Nanobody variants against a DUF6894 domain-containing protein from Phreatobacter

A methionine, set among glutamates on the face of a helix, is the most distinctive residue of this site on the DUF6894 domain-containing protein from Phreatobacter. The binder is a nanobody of 126 residues. All structures and binding effects described here are computed, and none is measured.

Target sequence, which may be one domain of the protein: MASYLFDLDEDGSSLPAEQSLDFPTSQAACSEAVRALSEMMAETLLSNGHSRYLCITVRNGVGAAIFRASLKYDAQTLCSGTRPEPE

Starting nanobody: QVQLQESGGGLVQAGGSLRLSCAASGGTISDYSVAWFRQAPGKAREFAAGITRDDRSIDYEDSVKGRFTISRDNAKNTMYLQMNSLKPEDTAVYYCAAMRLGSIVALRDENRYSYWGKGTQVTVSS

Residues are numbered sequentially along each chain, not by an antibody scheme. The methionine is target M40, and it shares its helix with E32, R35, A36, E39 and E43. Nearby strands supply F6, E10, L21 and F23, and a loop supplies E18 and Q19. The nanobody meets this surface mainly through CDR3, with CDR2 alongside. Every mutation is in the binder, and each variant is made from and compared with the reference, meaning the best design so far.

Variant 1. L to F at position 101 and R to K at position 112, both in CDR3, are predicted to bind far worse. In the reference, L101 lies against target E39, M40 and E43, while R112 forms a salt bridge with target E10 and rests on M40. The variant has no dependable modelled pose, so its contacts cannot explain the loss. Both mutations alter neighbors of M40, and neither can be singled out.

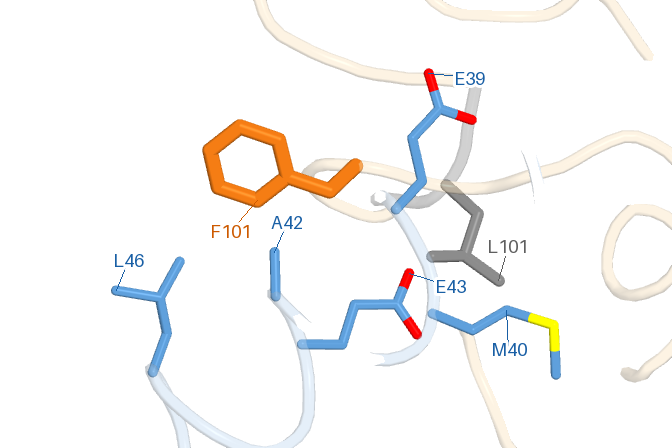
L to F at position 101 near target E39, M40 and E43, with the old side chain in gray, the new one in orange and target residues in blue. Throughout, dashed lines are the polar contacts of just the one model drawn; the text follows the consensus of the predictions, so the two can differ.

Variant 2. With L to F at position 101 and R to Y at position 108, also in CDR3, predicted affinity is much lower. R108 rests against Q19 in the target's loop, so this pair brings aromatic rings to both the helix side and the loop side of the interface. The model cannot place the variant reliably, and the effect of each ring remains unknown.

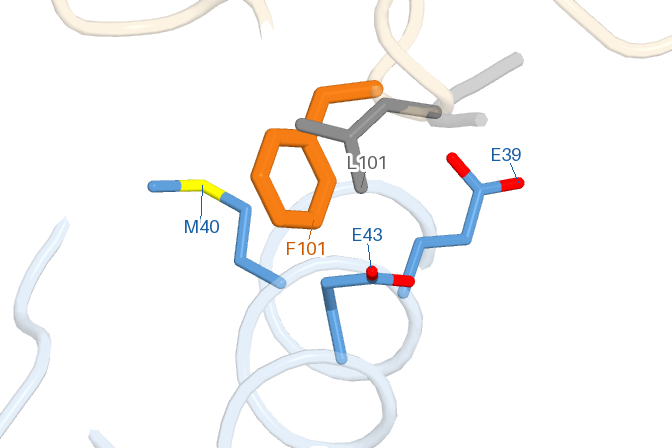
L to F at position 101, with target E39, M40 and E43.

Variant 3. L to F at position 101 with N to L at CDR3 position 111 comes out far behind in the prediction. N111 has no lasting contact with the target, and again no trustworthy pose emerges. The phenylalanine is common to the variants so far, which makes it a suspect in the starting design, although none of them tests it alone.

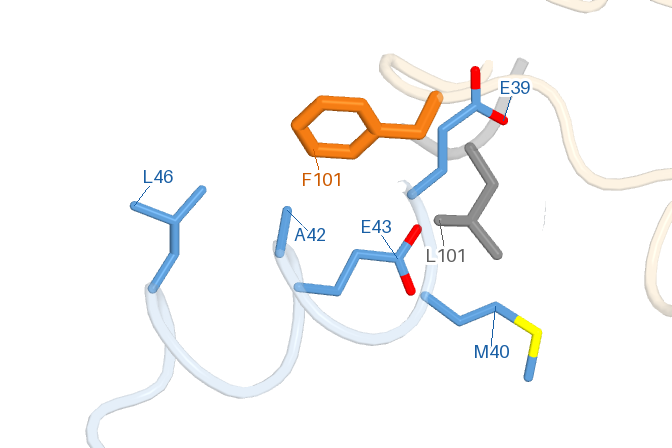
L to F at position 101, with target E39, M40, A42, E43 and L46.

Variant 4. S to L at position 103 and I to K at position 104, neighbors in CDR3, are computed to be strongly unfavorable. S103 hydrogen-bonds to target E32, sits against A36 and makes a backbone hydrogen bond to E39. I104 leans on target L21 and E32, and its backbone also bonds to E32. The variant's pose is too uncertain to read. Plausibly, leucine cannot replace the serine's side-chain hydrogen bond, and lysine brings a charge to a partly nonpolar spot.

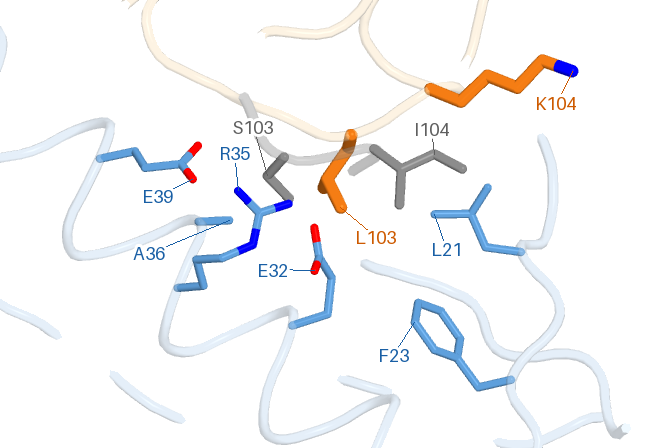
S to L at position 103 and I to K at position 104, with target L21, F23, E32, R35, A36 and E39.

Variant 5. A to N at position 106 and R to K at position 108, both in CDR3, are predicted to bind much more weakly. In the reference, A106 only grazes target M40, and R108 lies against Q19. No reliable pose is found for the variant. A polar amide may be a poor neighbor for the methionine, but its effect cannot be separated from that of the lysine.

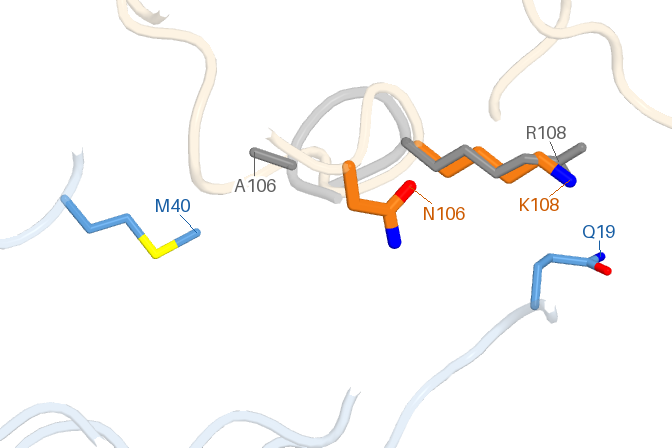
A to N at position 106 and R to K at position 108, laid onto the earlier design's pose, with target Q19 and M40.

Variant 6. G to S at CDR3 position 102 with R to K at position 112 leaves predicted affinity about the same. S102 keeps the glycine's backbone hydrogen bond to target E39 and adds side-chain hydrogen bonds to R35 and E39. K112 preserves the salt bridge with E10 and the contact with M40. The extra bonds bring no net gain here, perhaps because these charged target residues are already well served by water. The starting design remains the reference.

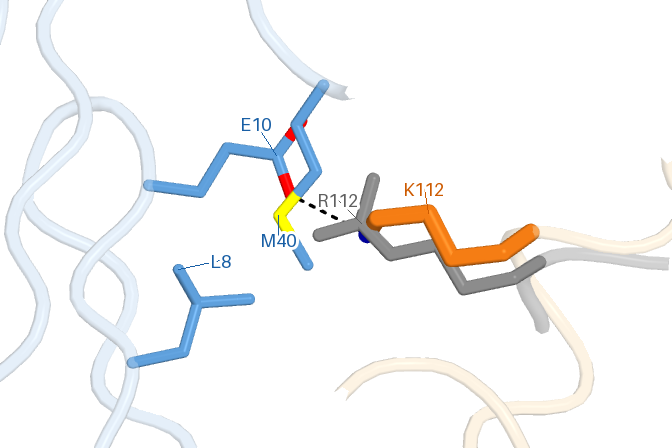
R to K at position 112, with target L8, E10 and M40.

Variant 7. D to T at CDR3 position 109 with R to K at position 112 is predicted to bind better. Neither aspartate nor threonine at 109 holds a steady contact with the target, and K112 meets E10 and M40 just as the arginine does, so the contacts do not explain the gain. Removing a negative charge near an acidic surface may help, or the loop's shape may benefit, but neither mutation is tested alone. Both are carried into the new reference.

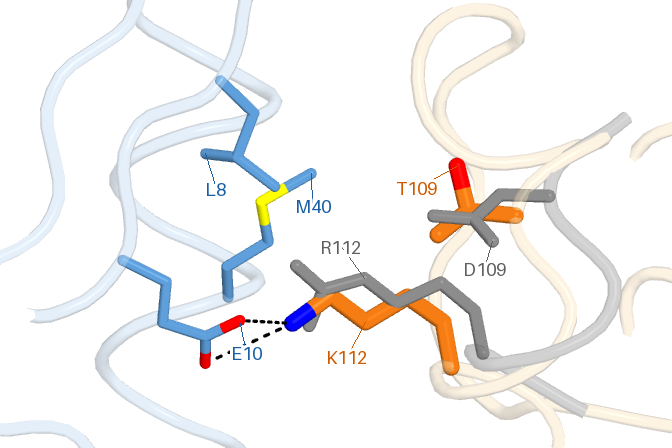
R to K at position 112 and D to T at position 109, with target L8, E10 and M40.

Variant 8. S to Y at position 114, near the end of CDR3, is computed to be roughly neutral. The serine makes no sustained contact, and the longer tyrosine just brushes target E43. The ring seems to find too little surface at this edge of the site to matter, and it is not kept.

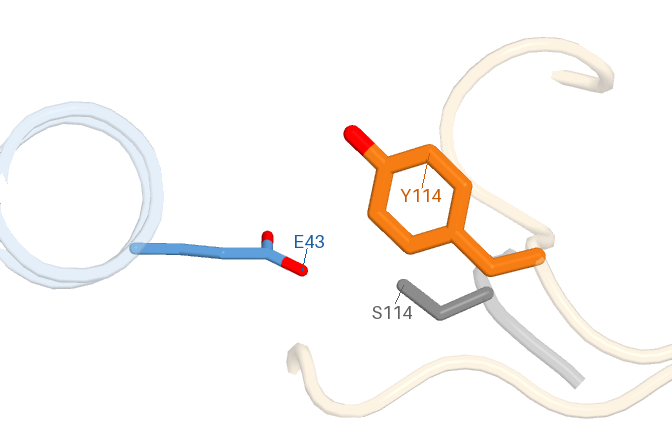
S to Y at position 114, with target E43.

Variant 9. R to K at position 108 with S to E at position 114 is predicted to bind worse. In this reference, R108 rests against target Q19 and hydrogen-bonds to it. K108 does the same, and also reaches L21 and bonds to the backbone of S20. E114, however, puts a negative charge close to target E43, where the serine has no contact. That repulsion is a reasonable explanation, though the lysine may contribute despite its added contacts.

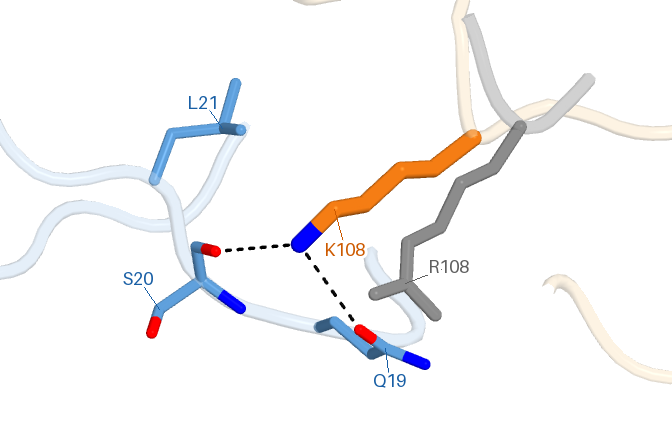
R to K at position 108, with target Q19, S20 and L21.

Variant 10. R to Y at CDR3 position 100 with I to H at position 104 comes out far behind in the prediction. In the reference, R100 only skims target E43, whereas I104 sits against L21 and E32. The variant cannot be placed with confidence. As in variant 4, a more polar residue replaces the isoleucine, which suggests that 104 needs a nonpolar side chain. Both variants carry a second mutation, and here the lost positive charge may also matter.

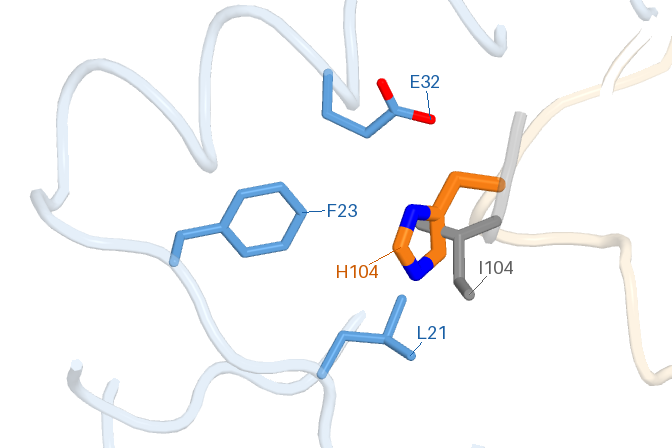
I to H at position 104, with target L21, F23 and E32.

Variant 11. A to L at position 106, on its own, is predicted to bind more tightly. Where alanine scarcely reaches target M40, leucine settles against both A36 and M40, and neighboring binder V105 gains contact with E32. The larger side chain probably fills spare room over a nonpolar patch of the helix, a reading that also fits the poor result with asparagine in variant 5. L106 joins the reference.

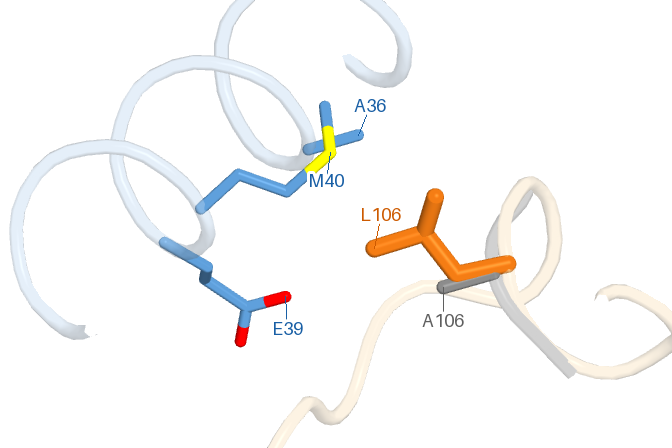
A to L at position 106, with target A36, E39 and M40.

Variant 12. L to F at position 101, now alone, makes little difference to predicted affinity. The ring lies against target E39, M40 and E43, as the leucine does. Phenylalanine is therefore tolerated in this reference, in contrast to variants 1 to 3. Their partner mutations or the earlier background may account for the difference, and the contacts do not say which. L101 stays.

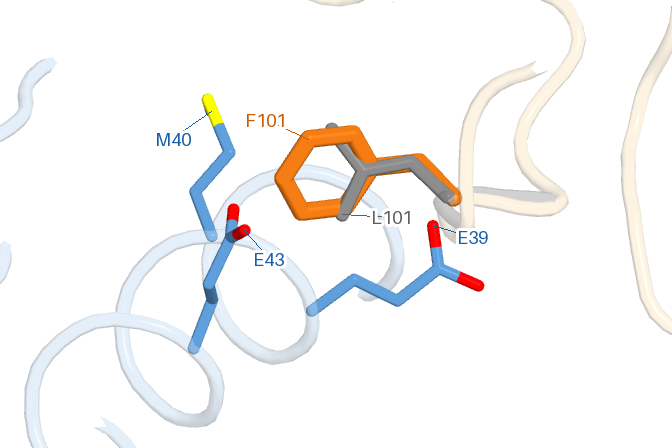
L to F at position 101, with target E39, M40 and E43.

Variant 13. R to K at position 56 in CDR2 comes out about level in the prediction. In the starting design, R56 sits near the like charge of target R35, but in the current reference it has no persistent contact, and neither does the lysine. The swap preserves the charge at a position that contributes little directly, and it is not adopted.

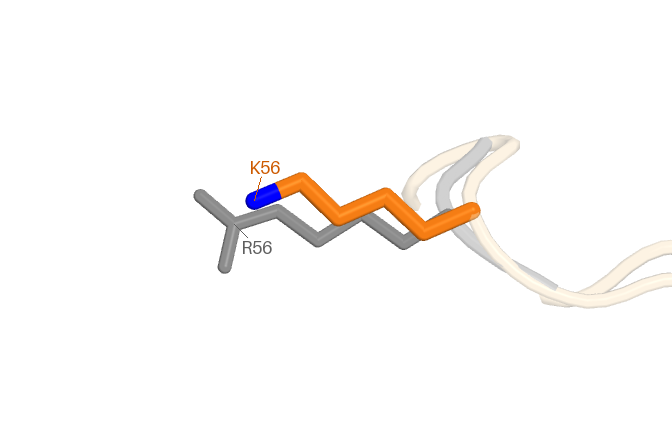
R to K at position 56, with no target residue close enough to be drawn.

Variant 14. With G to N at position 102 and S to L at position 114, predicted binding is essentially unchanged. N102 retains the backbone hydrogen bond to target E39, and L114 makes only glancing contact with E43. Elsewhere, binder R53 is no longer close to the like charge of target R35, while binder S103 loses its backbone bond to E39. These changes may offset each other, and the reference stands.

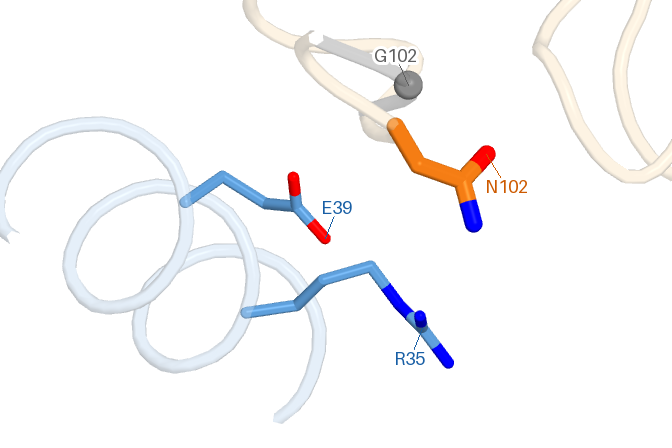
G to N at position 102, with target R35 and E39.

Variant 15. D to V at CDR2 position 59 with R to Y at position 108 is computed to be favorable. The aspartate hardly meets target L21, whereas valine sits snugly against it. Y108 extends the arginine's contact with Q19 to E18 and L21 and hydrogen-bonds to the Q19 backbone. In addition, binder framework residue Y60 gains a backbone hydrogen bond to Q19, I104 reaches target F23, and R53 is no longer close to R35. Better nonpolar cover for L21 is a likely reason, though the credit belongs to the pair. Y108 is evidently acceptable in this setting, unlike the combination in variant 2. Both mutations enter the reference.

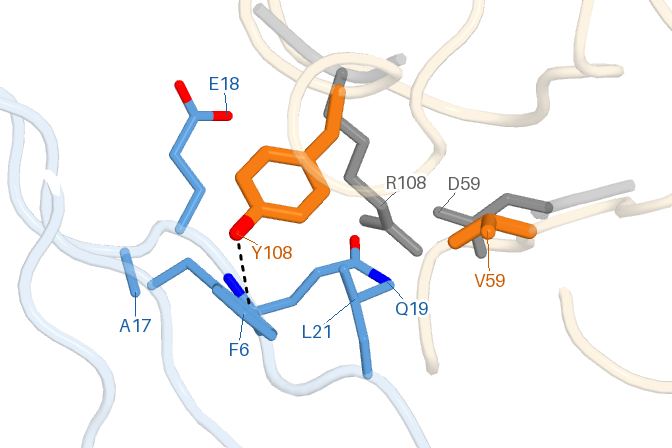
R to Y at position 108 and D to V at position 59, with target F6, A17, E18, Q19 and L21.

Variant 16. L to N at position 101 with S to I at position 103 is predicted to bind far more weakly. N101 gives up the leucine's contacts with target E39 and M40 and only brushes E43. I103 lies against A36 and E39 but loses the serine's hydrogen bonds to E32 and E39. Binder I104 loses F23 and its backbone bond to E32, and V105 loses E32. New contacts from binder F47 to Q19 and from V105 to L21 do not compensate. The loop appears to shift when nonpolar bulk at 101 and hydrogen bonding at 103 are removed together.

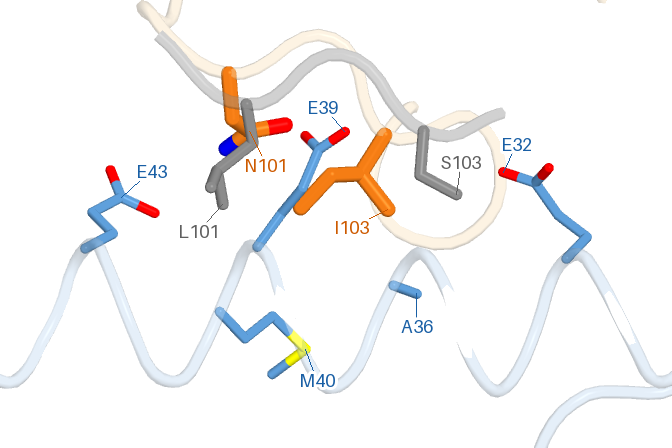
S to I at position 103 and L to N at position 101, with target E32, A36, E39, M40 and E43.

Variant 17. For R to L at position 100 with S to N at position 103, predicted affinity is lower. Position 100 trades a faint contact with target E43 for one with E39. N103 keeps the serine's interactions, lies against E32 and adds a hydrogen bond to its backbone, but binder I104 loses its own backbone bond to E32. Within the binder, K112 comes close to the like charge of R52. The larger asparagine may disturb the loop's fit, or the loss of R100's charge near the acidic helix may be costly. Neither mutation is kept.

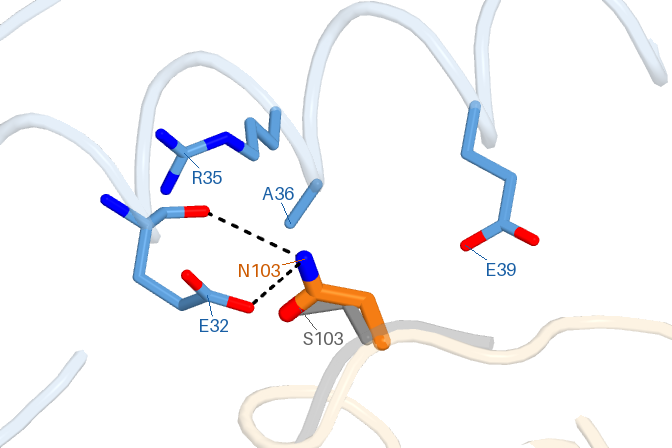
S to N at position 103, with target E32, R35, A36 and E39.

The best design overall is variant 15, which is predicted to bind far better than the starting nanobody, with a confidently modelled interface. It carries D to V at position 59, A to L at position 106, R to Y at position 108, D to T at position 109 and R to K at position 112.

Final nanobody: QVQLQESGGGLVQAGGSLRLSCAASGGTISDYSVAWFRQAPGKAREFAAGITRDDRSIVYEDSVKGRFTISRDNAKNTMYLQMNSLKPEDTAVYYCAAMRLGSIVLLYTENKYSYWGKGTQVTVSS

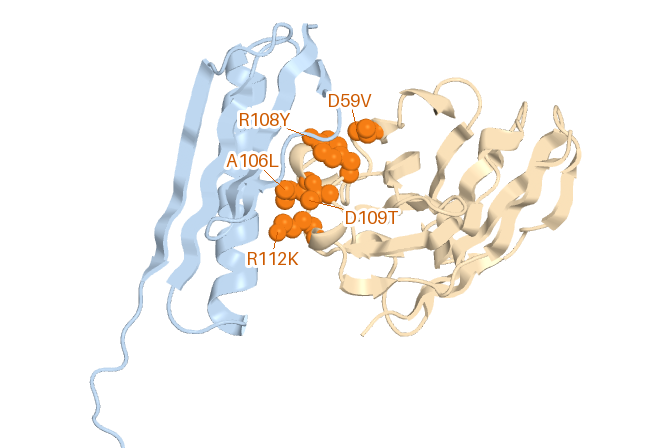
The whole final complex, with the target in pale blue, the binder in pale orange and the side chains that differ from the start as orange spheres.

Against this target, the predictions favor a CDR3 that covers the nonpolar parts of the helix and strands while bonding to the surrounding glutamates. Around target M40, they favor nonpolar bulk: leucine at binder position 106, the only gain traced to a single mutation, and leucine at 101, where phenylalanine also serves once L106, T109 and K112 are present. I104 and V105 extend this cover to target F6, L21, F23 and A36. V59 and Y108, favored as a pair, close in on L21 and the Q19 loop.

Among polar contacts, the predictions favor a small serine at binder position 103 to bond with target E32, backbone bonds from 102 and 103 to E39 and from 104 to E32, and positive side chains at 53 and 112 to pair with E39 and E10. Threonine at 109 is favored together with K112, without a steady contact of its own. The substitutions at 56 and 102, and the uncharged ones at 114, offer no predicted gain.

The changes to avoid are inferred from paired mutations, so each is a caution: polar residues at binder positions 101, 104 or 106, larger residues at 103, loss of the arginine at 100, lysine at 108, and an acidic residue at 114 beside target E43.